# Single replacements in a nanobody against a flavoprotein domain-containing protein

The target is a flavoprotein domain-containing protein from leotiomyceta.

Target sequence: MTMATRHEAGVQRKYRNPAAVVSDAINDGKKHLLLAASGSVATIKLPLIISSFENHPNLSIRVILTKAATKFLAGQSPEQPTISSLPSLPNVDGVYLDEDEWIDPWTRHSNILHIELRRWAHLLAIVPMSANLLAKATGGLCDDLLTNVIRAWDVKRAIIAAPAMNQMMWHHPITAKQVAILAEEWDWFEMLSPQVKELACGDVGQGAMRDWHEIVAVIEERLASI

Starting nanobody, numbered sequentially along the chain: DVQLVESGGGLVQPGGSLRLSCAASGFTTNKYVMGWFRQAPGKEREFIGAIEWSSGSTFYAVSVKGRFTISRDNSKNTLYLQMNSLRPEDTAVYYCAAGYYLSTLYRPYKYWGQGTLVTVSS

Predicted complex (target, then binder):
């Protein structure tokens, strides 16, 4: 997937290191939205969310997909376009996977992708945040691109996150502990609670990602204050 | 310290209406959720509904949807529960609860009022 948009025509095939491309864009005068998706079916909403910003003035979007999230964007249905189609959406200037951190051998003066991404981003929105990502983030684990961005994040800037997981996972006692860290201690980290839905059996369920239109509204509000 | 104080409980006939209030104090942020639970004798606390304070978004249990309405007054930091078309099975102690995220389970809510009794009886 790497990062640099690749054209099939040989004349336009110019590869650059992803971290260097991000670094060069830091001072481009635009608002910088970093979108991320982790492993949940709600990842299929990501192209809709991106497209909702098509008329936003002066916006640059960069996208991180976890390995698990990529499984939902493989072209297997009309609502699940390929990852390679994301760079063609409005305002998208890059799409990044874990392997993009290590695509070039490290040297002492090399840019580091997760560092450049967190320096570039004015706002990070995690849509969706899986149970696994919630656990890793609140536990301080940073074993992939996205968790390294979170771990190195400038806490003066906001993170918005929309959890999505099975109802039993949402109600698990460990989830309550992890969410409490975000709510009580991480004031830069805004969580949008999962939907509460009526189930066919008459029970009330919870775990599906917040309505994506509501997520977009929160993102727009935060972009306006930048 | 966060404190929640309910009021407005009482005796009401079936089909009647009642409005509960919950005055909140001590929050240092608007990133909280307030909600209503009820507990009938011998039963566990039942989720009724909640409101996210910052957005005003409301959520309801199926058992009360269409009959109960949650609202708020930001200037008084007060949560309301308007209960209409009351039935004998609505008889319970009604609790105001607050926490930092929405849940239909009671355990994640950190702060609780003392409860106010609602009796629906002829």
């Amino acid at each position: 997937m790497t990062m640099a948009t690749r054209h099939e025509a040989g004349v336009q095939r110019k590869y650059r290191n992803p971290a260097a491309v991000v670094s060069d864009a830091i001072n481009d005068g635009k608002k910088h939205l970093l979108l991320a998706a982790s492993g949940s079916v709600a990842t299929i909403k990501l192209p809709l969310i991106i497209s909702s910003f098509e008329n936003h003035p002066n916006l640059s979007i960069r996208v991180i997909l976890t390995k698990a999230a990529t499984k939902f964007l493989a072209g297997q249905s009309p609502e699940q376009p390929t990852i390679s189609s994301l760079p063609s959406l409005p305002n998208v200037d890059g799409v990044y996977l874990d392997e993009d951190e290590w695509i070039d051998p490290w040297t002492r003066h090399s840019n580091i992708l997760h560092i450049e991404l967190r320096r570039w981003a004015h706002l990070l929105a995690i849509v969706p945040m899986s149970a696994n990502l919630l656990a890793k983030a609140t536990g301080g684990l940073c074993d992939d691109l996205l968790t390294n961005v979170i771990r190195a994040w400038d806490v003066k800037r906001a993170i918005i996150a929309a959890p999505a997981m099975n109802q039993m996972m949402w109600h698990h006692p460990i989830t309550a502990k992890q969410v409490a860290i975000l709510a009580e201690e991480w004031d830069w980290f805004e969580m949008l609670s999962p939907q509460v839905k009526e189930l066919a059996c008459g029970d009330v369920g919870q775990g599906a990602m917040r309505d994506w239109h509501e997520i977009v509204a929160v993102i727009e509000e935060r972009l306006a204050s930048i | 310290d966060v404190q929640l104080v309910e009021s407005g409980g009482g005796l009401v006939q079936p089909g009647g209406s009642l409005r509960l209030s919950c005055a909140a104090s001590g929050f240092t942020t608007n990133k909280y959720v307030m909600g209503w639970f009820r507990q009938a004798p011998g039963k566990e606390r039942e989720f009724i509904g909640a409101i996210e304070w910052s957005s005003g978004s409301t959520f309801y249990a199926v058992s009360v949807k269409g009959r109960f309405t949650i609202s708020r007054d930001n200037s008084k930091n007060t949560l309301y529960l308007q209960m209409n078309s009351l039935r004998p099975e609505d008889t319970a102690v009604y609790y105001c609860a607050a926490g930092y995220y929405l849940s239909t389970l009671y355990r994640p809510y950190k702060y609780w009022g003392q409860g106010t009794l609602v009796t629906v009886s002829s």

Every effect comes from comparing predicted interfaces, so structures and outcomes alike are computed rather than measured.

## Arginine 107 to glycine

The first variant changes arginine 107 to glycine in CDR3, the binder's third antigen-binding loop. The starting sequence, which serves as the initial working design, has no reliable placement on the target, so the partners of Arg107 are unknown. Introducing glycine lowers predicted affinity, and arginine stays. The variant cannot be placed reliably either, so no contact explains the loss.

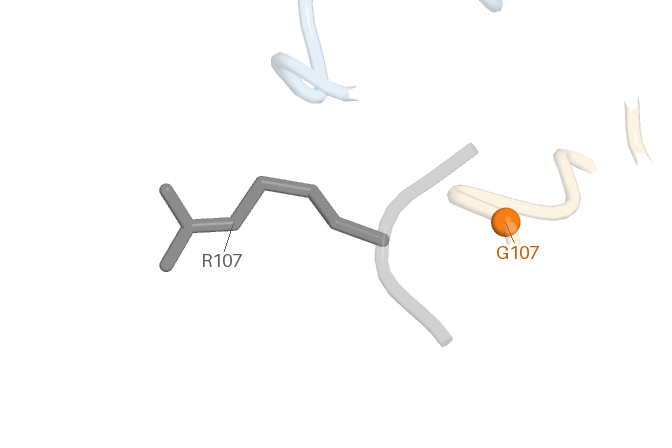
Arginine 107 to glycine, with the old binder laid onto the new pose, the old side chain gray and the new residue orange; target residues, blue elsewhere, are too distant to draw. Dashes in these pictures mark polar contacts in a single prediction; a bond that most other predictions lack is treated as absent in the text.

## Serine 103 to tyrosine

Changing serine 103 to tyrosine enlarges a CDR3 residue whose contacts are likewise undefined. Set against the working design, this variant is a weaker predicted binder and is dropped. Its placement remains uncertain, leaving the cause open.

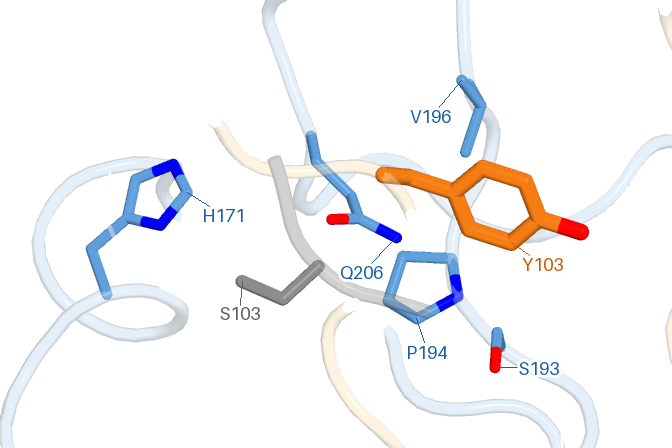
Serine 103 to tyrosine, with target His171, Ser193, Pro194, Val196 and Gln206.

## Threonine 104 to valine

Changing threonine 104 to valine swaps a hydroxyl for a methyl group at a CDR3 position with no established partners. Neither the working design nor the variant is clearly the better predicted binder, and threonine remains. No dependable pose emerges from the added hydrophobicity.

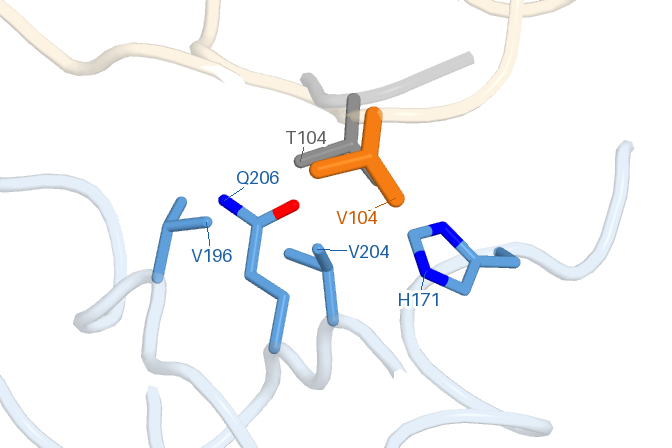
Threonine 104 to valine, with target His171, Val196, Val204 and Gln206.

## Threonine 104 to serine

Changing threonine 104 to serine keeps the hydroxyl of the same unplaced residue and removes its methyl group. If this replacement were made, binding would be expected to improve, and the variant becomes the working design. The binder now has a credible pose, with Ser104 resting against target Val204. An unbranched side chain may help the loop settle in this background.

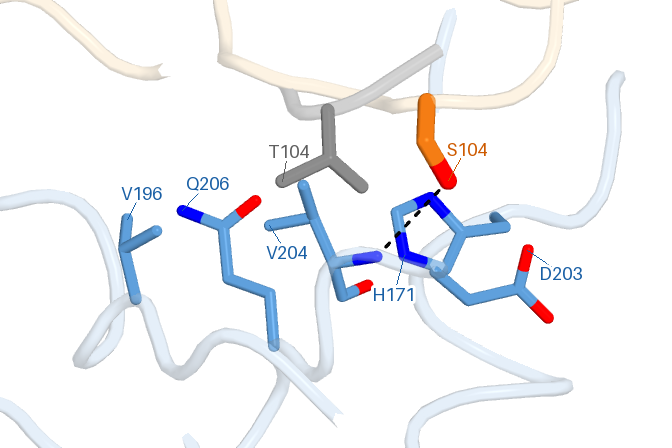
Threonine 104 to serine, with target His171, Val196, Asp203, Val204 and Gln206.

## Proline 108 to alanine

This variant changes proline 108 to alanine in CDR3, where the proline ring lies against target His171. Introducing alanine sharply lowers predicted affinity, so proline is retained. The binder no longer has a trustworthy placement. Proline probably supplies both a surface for the histidine and a restraint on the loop's backbone.

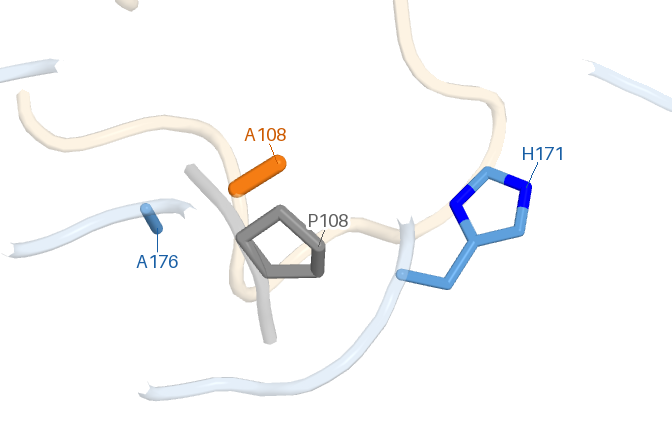
Proline 108 to alanine, with target His171 and Ala176.

## Threonine 29 to tryptophan

Changing threonine 29 to tryptophan enlarges a CDR1 residue that only grazes target Ala183. Compared with the working design, the variant is a weaker binder in the prediction and is set aside. Its pose is uncertain. The bulky indole may be hard to accommodate beside the target helix, although no modelled contact demonstrates this.

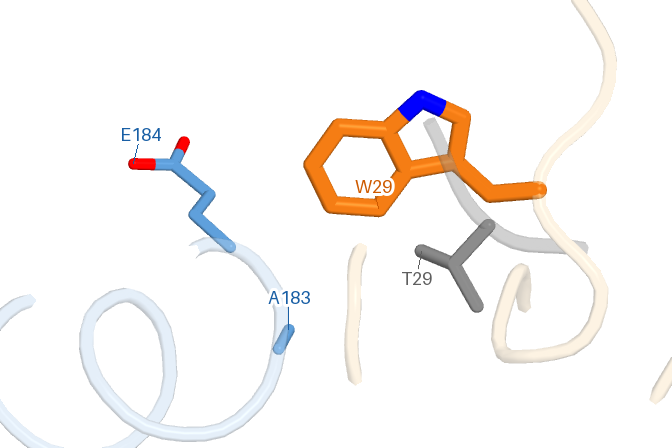
Threonine 29 to tryptophan, with target Ala183 and Glu184.

## Lysine 110 to leucine

The next replacement is lysine 110 to leucine in CDR3, where the lysine forms a salt bridge with target Glu184. Of the working design and the variant, the better predicted binder is the variant, which is carried forward. Leu110 gives up the salt bridge and sits against target Ala176. Exposed charge pairs often contribute little because water competes for them, so nonpolar contact with this helix may be worth more.

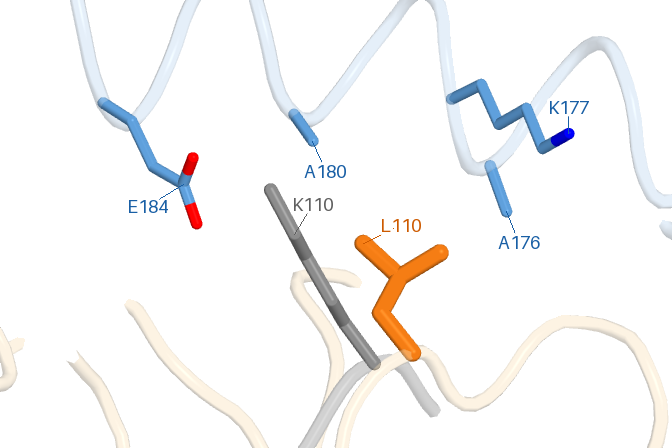
Lysine 110 to leucine, with target Ala176, Lys177, Ala180 and Glu184.

## Serine 104 to threonine

Changing serine 104 to threonine restores the original residue, now alongside Leu110. In the working design, Ser104 contacts target Asp203 and Val204 and hydrogen-bonds to the latter's backbone. Were the replacement made, predicted binding would be essentially unchanged, and serine stays. Thr104 retains only the packing against Val204. Serine's earlier advantage therefore seems to depend on context, perhaps mattering less once Leu110 supports the pose.

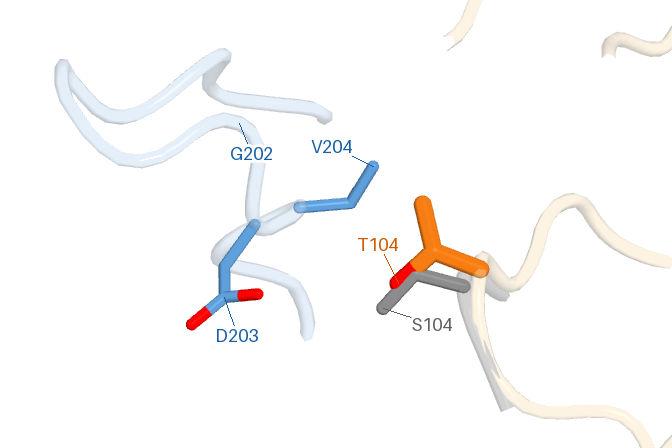
Serine 104 to threonine, with target Gly202, Asp203 and Val204.

## Lysine 31 to asparagine

Changing lysine 31 to asparagine shortens and neutralizes a CDR1 side chain in marginal contact with target Glu190. Introducing asparagine greatly lowers computed affinity, and lysine is kept. Asn31 finds no consistent partner, the pose shifts, and binder Arg107 loses its contact with target Pro173. The lysine's light contact hardly explains so large an effect, though longer-range attraction to the glutamate might help orient the binder.

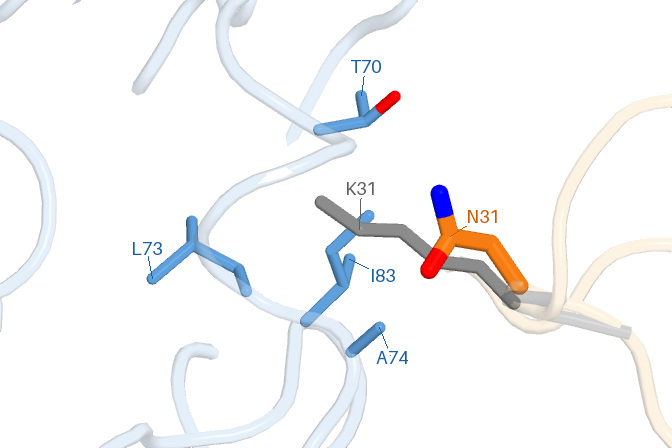
Lysine 31 to asparagine, with the old binder laid onto the new pose beside target Thr70, Leu73, Ala74 and Ile83.

## Serine 103 to alanine

Changing serine 103 to alanine removes a hydroxyl that, in the working design, hydrogen-bonds to target His171. Set against that design, the variant is a far weaker predicted binder and is discarded. No reliable pose remains. Since the side chains differ only by the hydroxyl, its bond probably helps locate the loop. Tyrosine's earlier result suggests that a hydroxyl on a much larger side chain is no substitute.

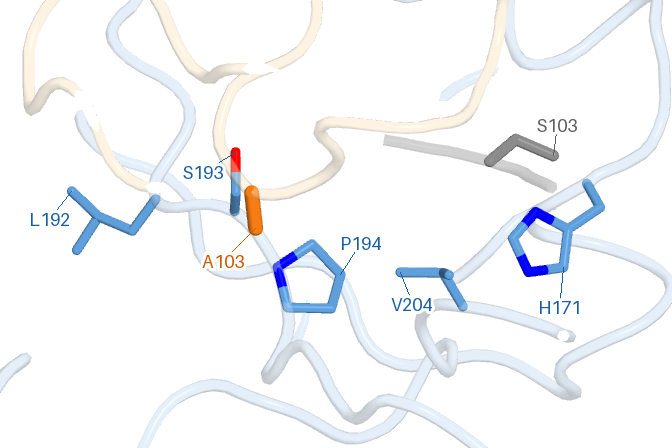
Serine 103 to alanine, laid onto the earlier design's pose, with target His171, Leu192, Ser193, Pro194 and Val204.

## Leucine 105 to glycine

Changing leucine 105 to glycine removes a CDR3 side chain that leans on target His171. Between the working design and this variant, the prediction favors the variant as the better binder, and it becomes the working design.

Gly105 only brushes His171, but its neighbors gain contacts. Binder Tyr101 now meets target Gln206, the backbone of binder Leu102 hydrogen-bonds to that glutamine, and binder Ser104 forms a backbone-to-backbone hydrogen bond with target Val204. Meanwhile, a salt bridge between binder Lys65 and target Glu198 disappears. Glycine's small size and flexibility plausibly let the loop fit more closely along the target strand.

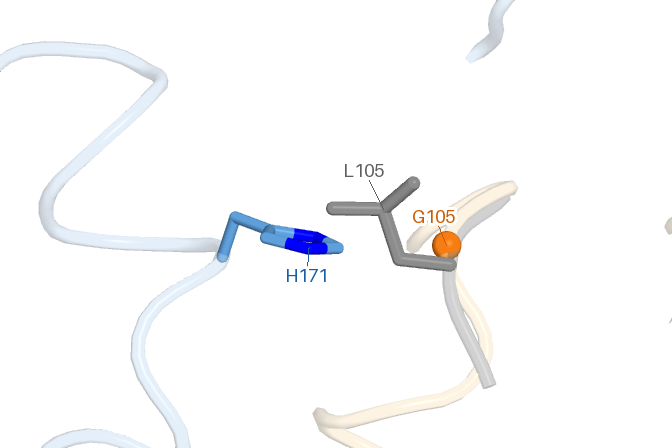
Leucine 105 to glycine, with target His171.

## Tyrosine 100 to isoleucine

This variant changes tyrosine 100 to isoleucine in CDR3. The tyrosine lies across target Ala180, Ala183 and Glu184 and hydrogen-bonds to the glutamate. If the replacement were made, binding would be expected to suffer severely, so tyrosine stays. The variant cannot be positioned with confidence. Isoleucine presumably matches neither the ring's flat fit over the alanines nor the hydroxyl's bonding.

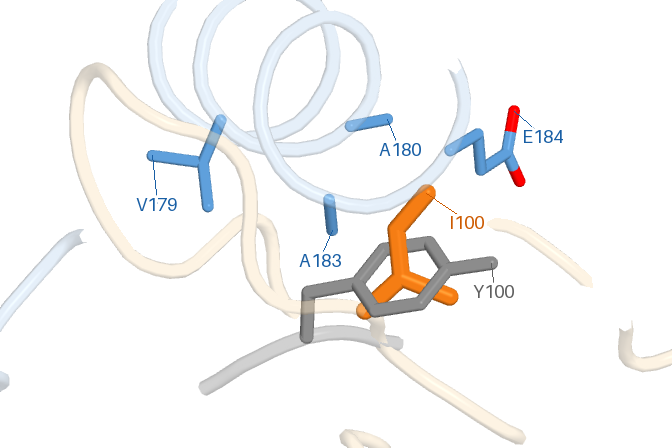
Tyrosine 100 to isoleucine, laid onto the earlier design's pose, with target Val179, Ala180, Ala183 and Glu184.

## Tyrosine 100 to methionine

Changing tyrosine 100 to methionine puts a flexible chain in place of the ring covering that same helical patch. Introducing methionine lowers predicted affinity by a wide margin, and it is not adopted. Met100 makes no lasting target contact, and the binder takes a different pose. Together with isoleucine, this suggests that hydrophobicity alone is insufficient here.

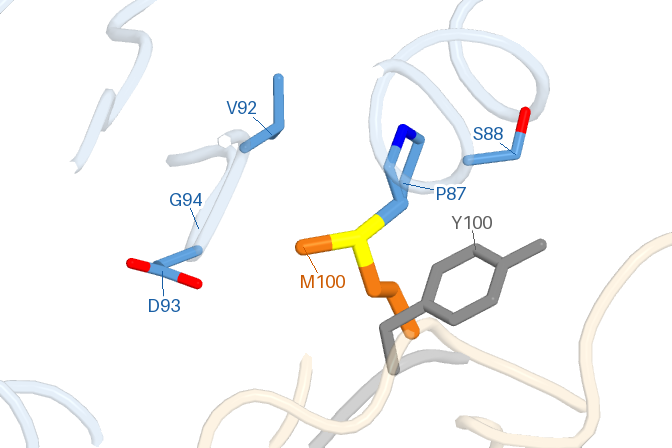
Tyrosine 100 to methionine, with the old binder laid onto the new pose beside target Pro87, Ser88, Val92, Asp93 and Gly94.

## Tyrosine 111 to phenylalanine

Changing tyrosine 111 to phenylalanine preserves a CDR3 ring while removing the hydroxyl that bonds to target Glu184. Relative to the working design, the variant is a much weaker modelled binder, and tyrosine is retained. The pose becomes unreliable. Because only the hydroxyl differs, its hydrogen bond is likely an important anchor.

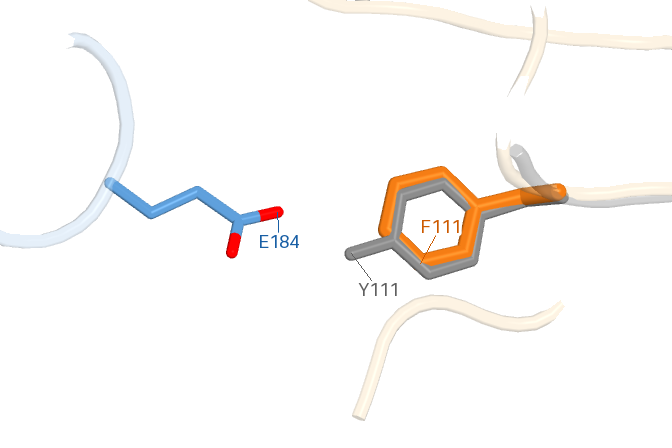
Tyrosine 111 to phenylalanine, laid onto the earlier design's pose, with target Glu184.

## Glycine 105 to valine

Changing glycine 105 to valine adds a branched side chain where the binder just reaches target His171. Of the two, the working design is by far the better predicted binder, so glycine remains. The variant has no dependable placement. As leucine also fares worse than glycine, the loop probably benefits from free space or backbone freedom here.

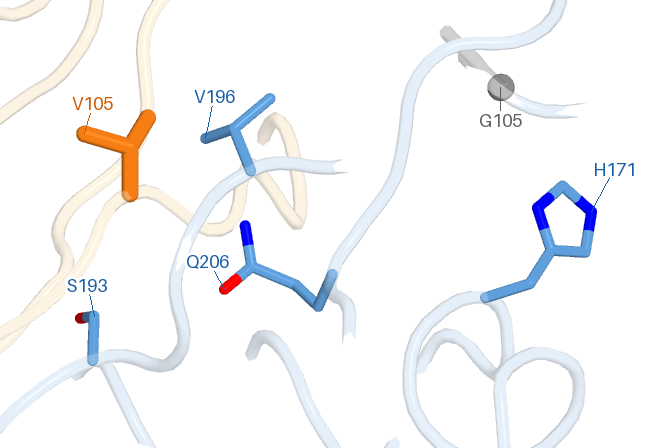
Glycine 105 to valine, laid onto the earlier design's pose, with target His171, Ser193, Val196 and Gln206.

## The resulting design and the target's preferences

The best design overall combines threonine 104 to serine, leucine 105 to glycine and lysine 110 to leucine. It is predicted to bind far better than the starting nanobody, and its interface is confidently modelled.

Final sequence: DVQLVESGGGLVQPGGSLRLSCAASGFTTNKYVMGWFRQAPGKEREFIGAIEWSSGSTFYAVSVKGRFTISRDNSKNTLYLQMNSLRPEDTAVYYCAAGYYLSSGYRPYLYWGQGTLVTVSS

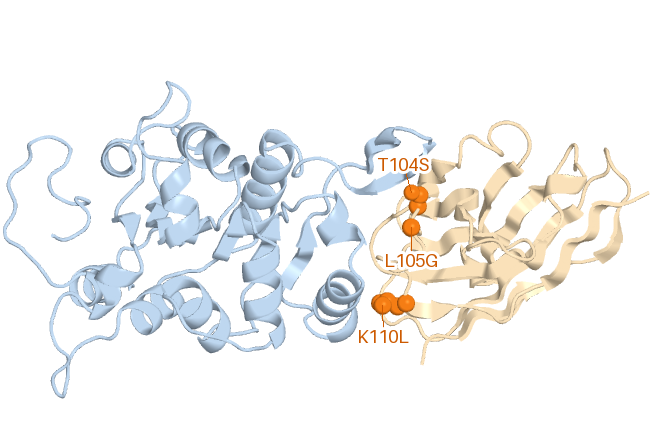
The final complex, with the target pale blue, the binder pale orange and side chains that differ from the start as orange spheres.

The predictions favor a CDR3 that spans the target's helical surface and neighboring strands. On the helical side, they favor tyrosines at binder positions 100 and 111 to hydrogen-bond with target Glu184, and nonpolar Leu110 against target Ala176. Target His171 is best served by the binder's small polar Ser103 and rigid Pro108. Along the strands, they favor glycine at binder position 105 and a small residue at 104 beside target Val204, with serine's edge over threonine dependent on context.

Binder Tyr101 reaches from target Trp170, Thr175, Ala176 and Val179 to Gln206, while binder Leu102 covers target Val196 and Val204, and Phe59 in CDR2 also meets Val196. These aromatic and nonpolar residues appear to carry much of the interface, though none is tested by replacement.

The predictions disfavor removing the hydroxyls at binder positions 103 and 111, placing isoleucine or methionine at 100, and adding bulk at 29, 103 or 105. They also favor keeping binder Lys31 and Arg107, for reasons the contacts leave unclear.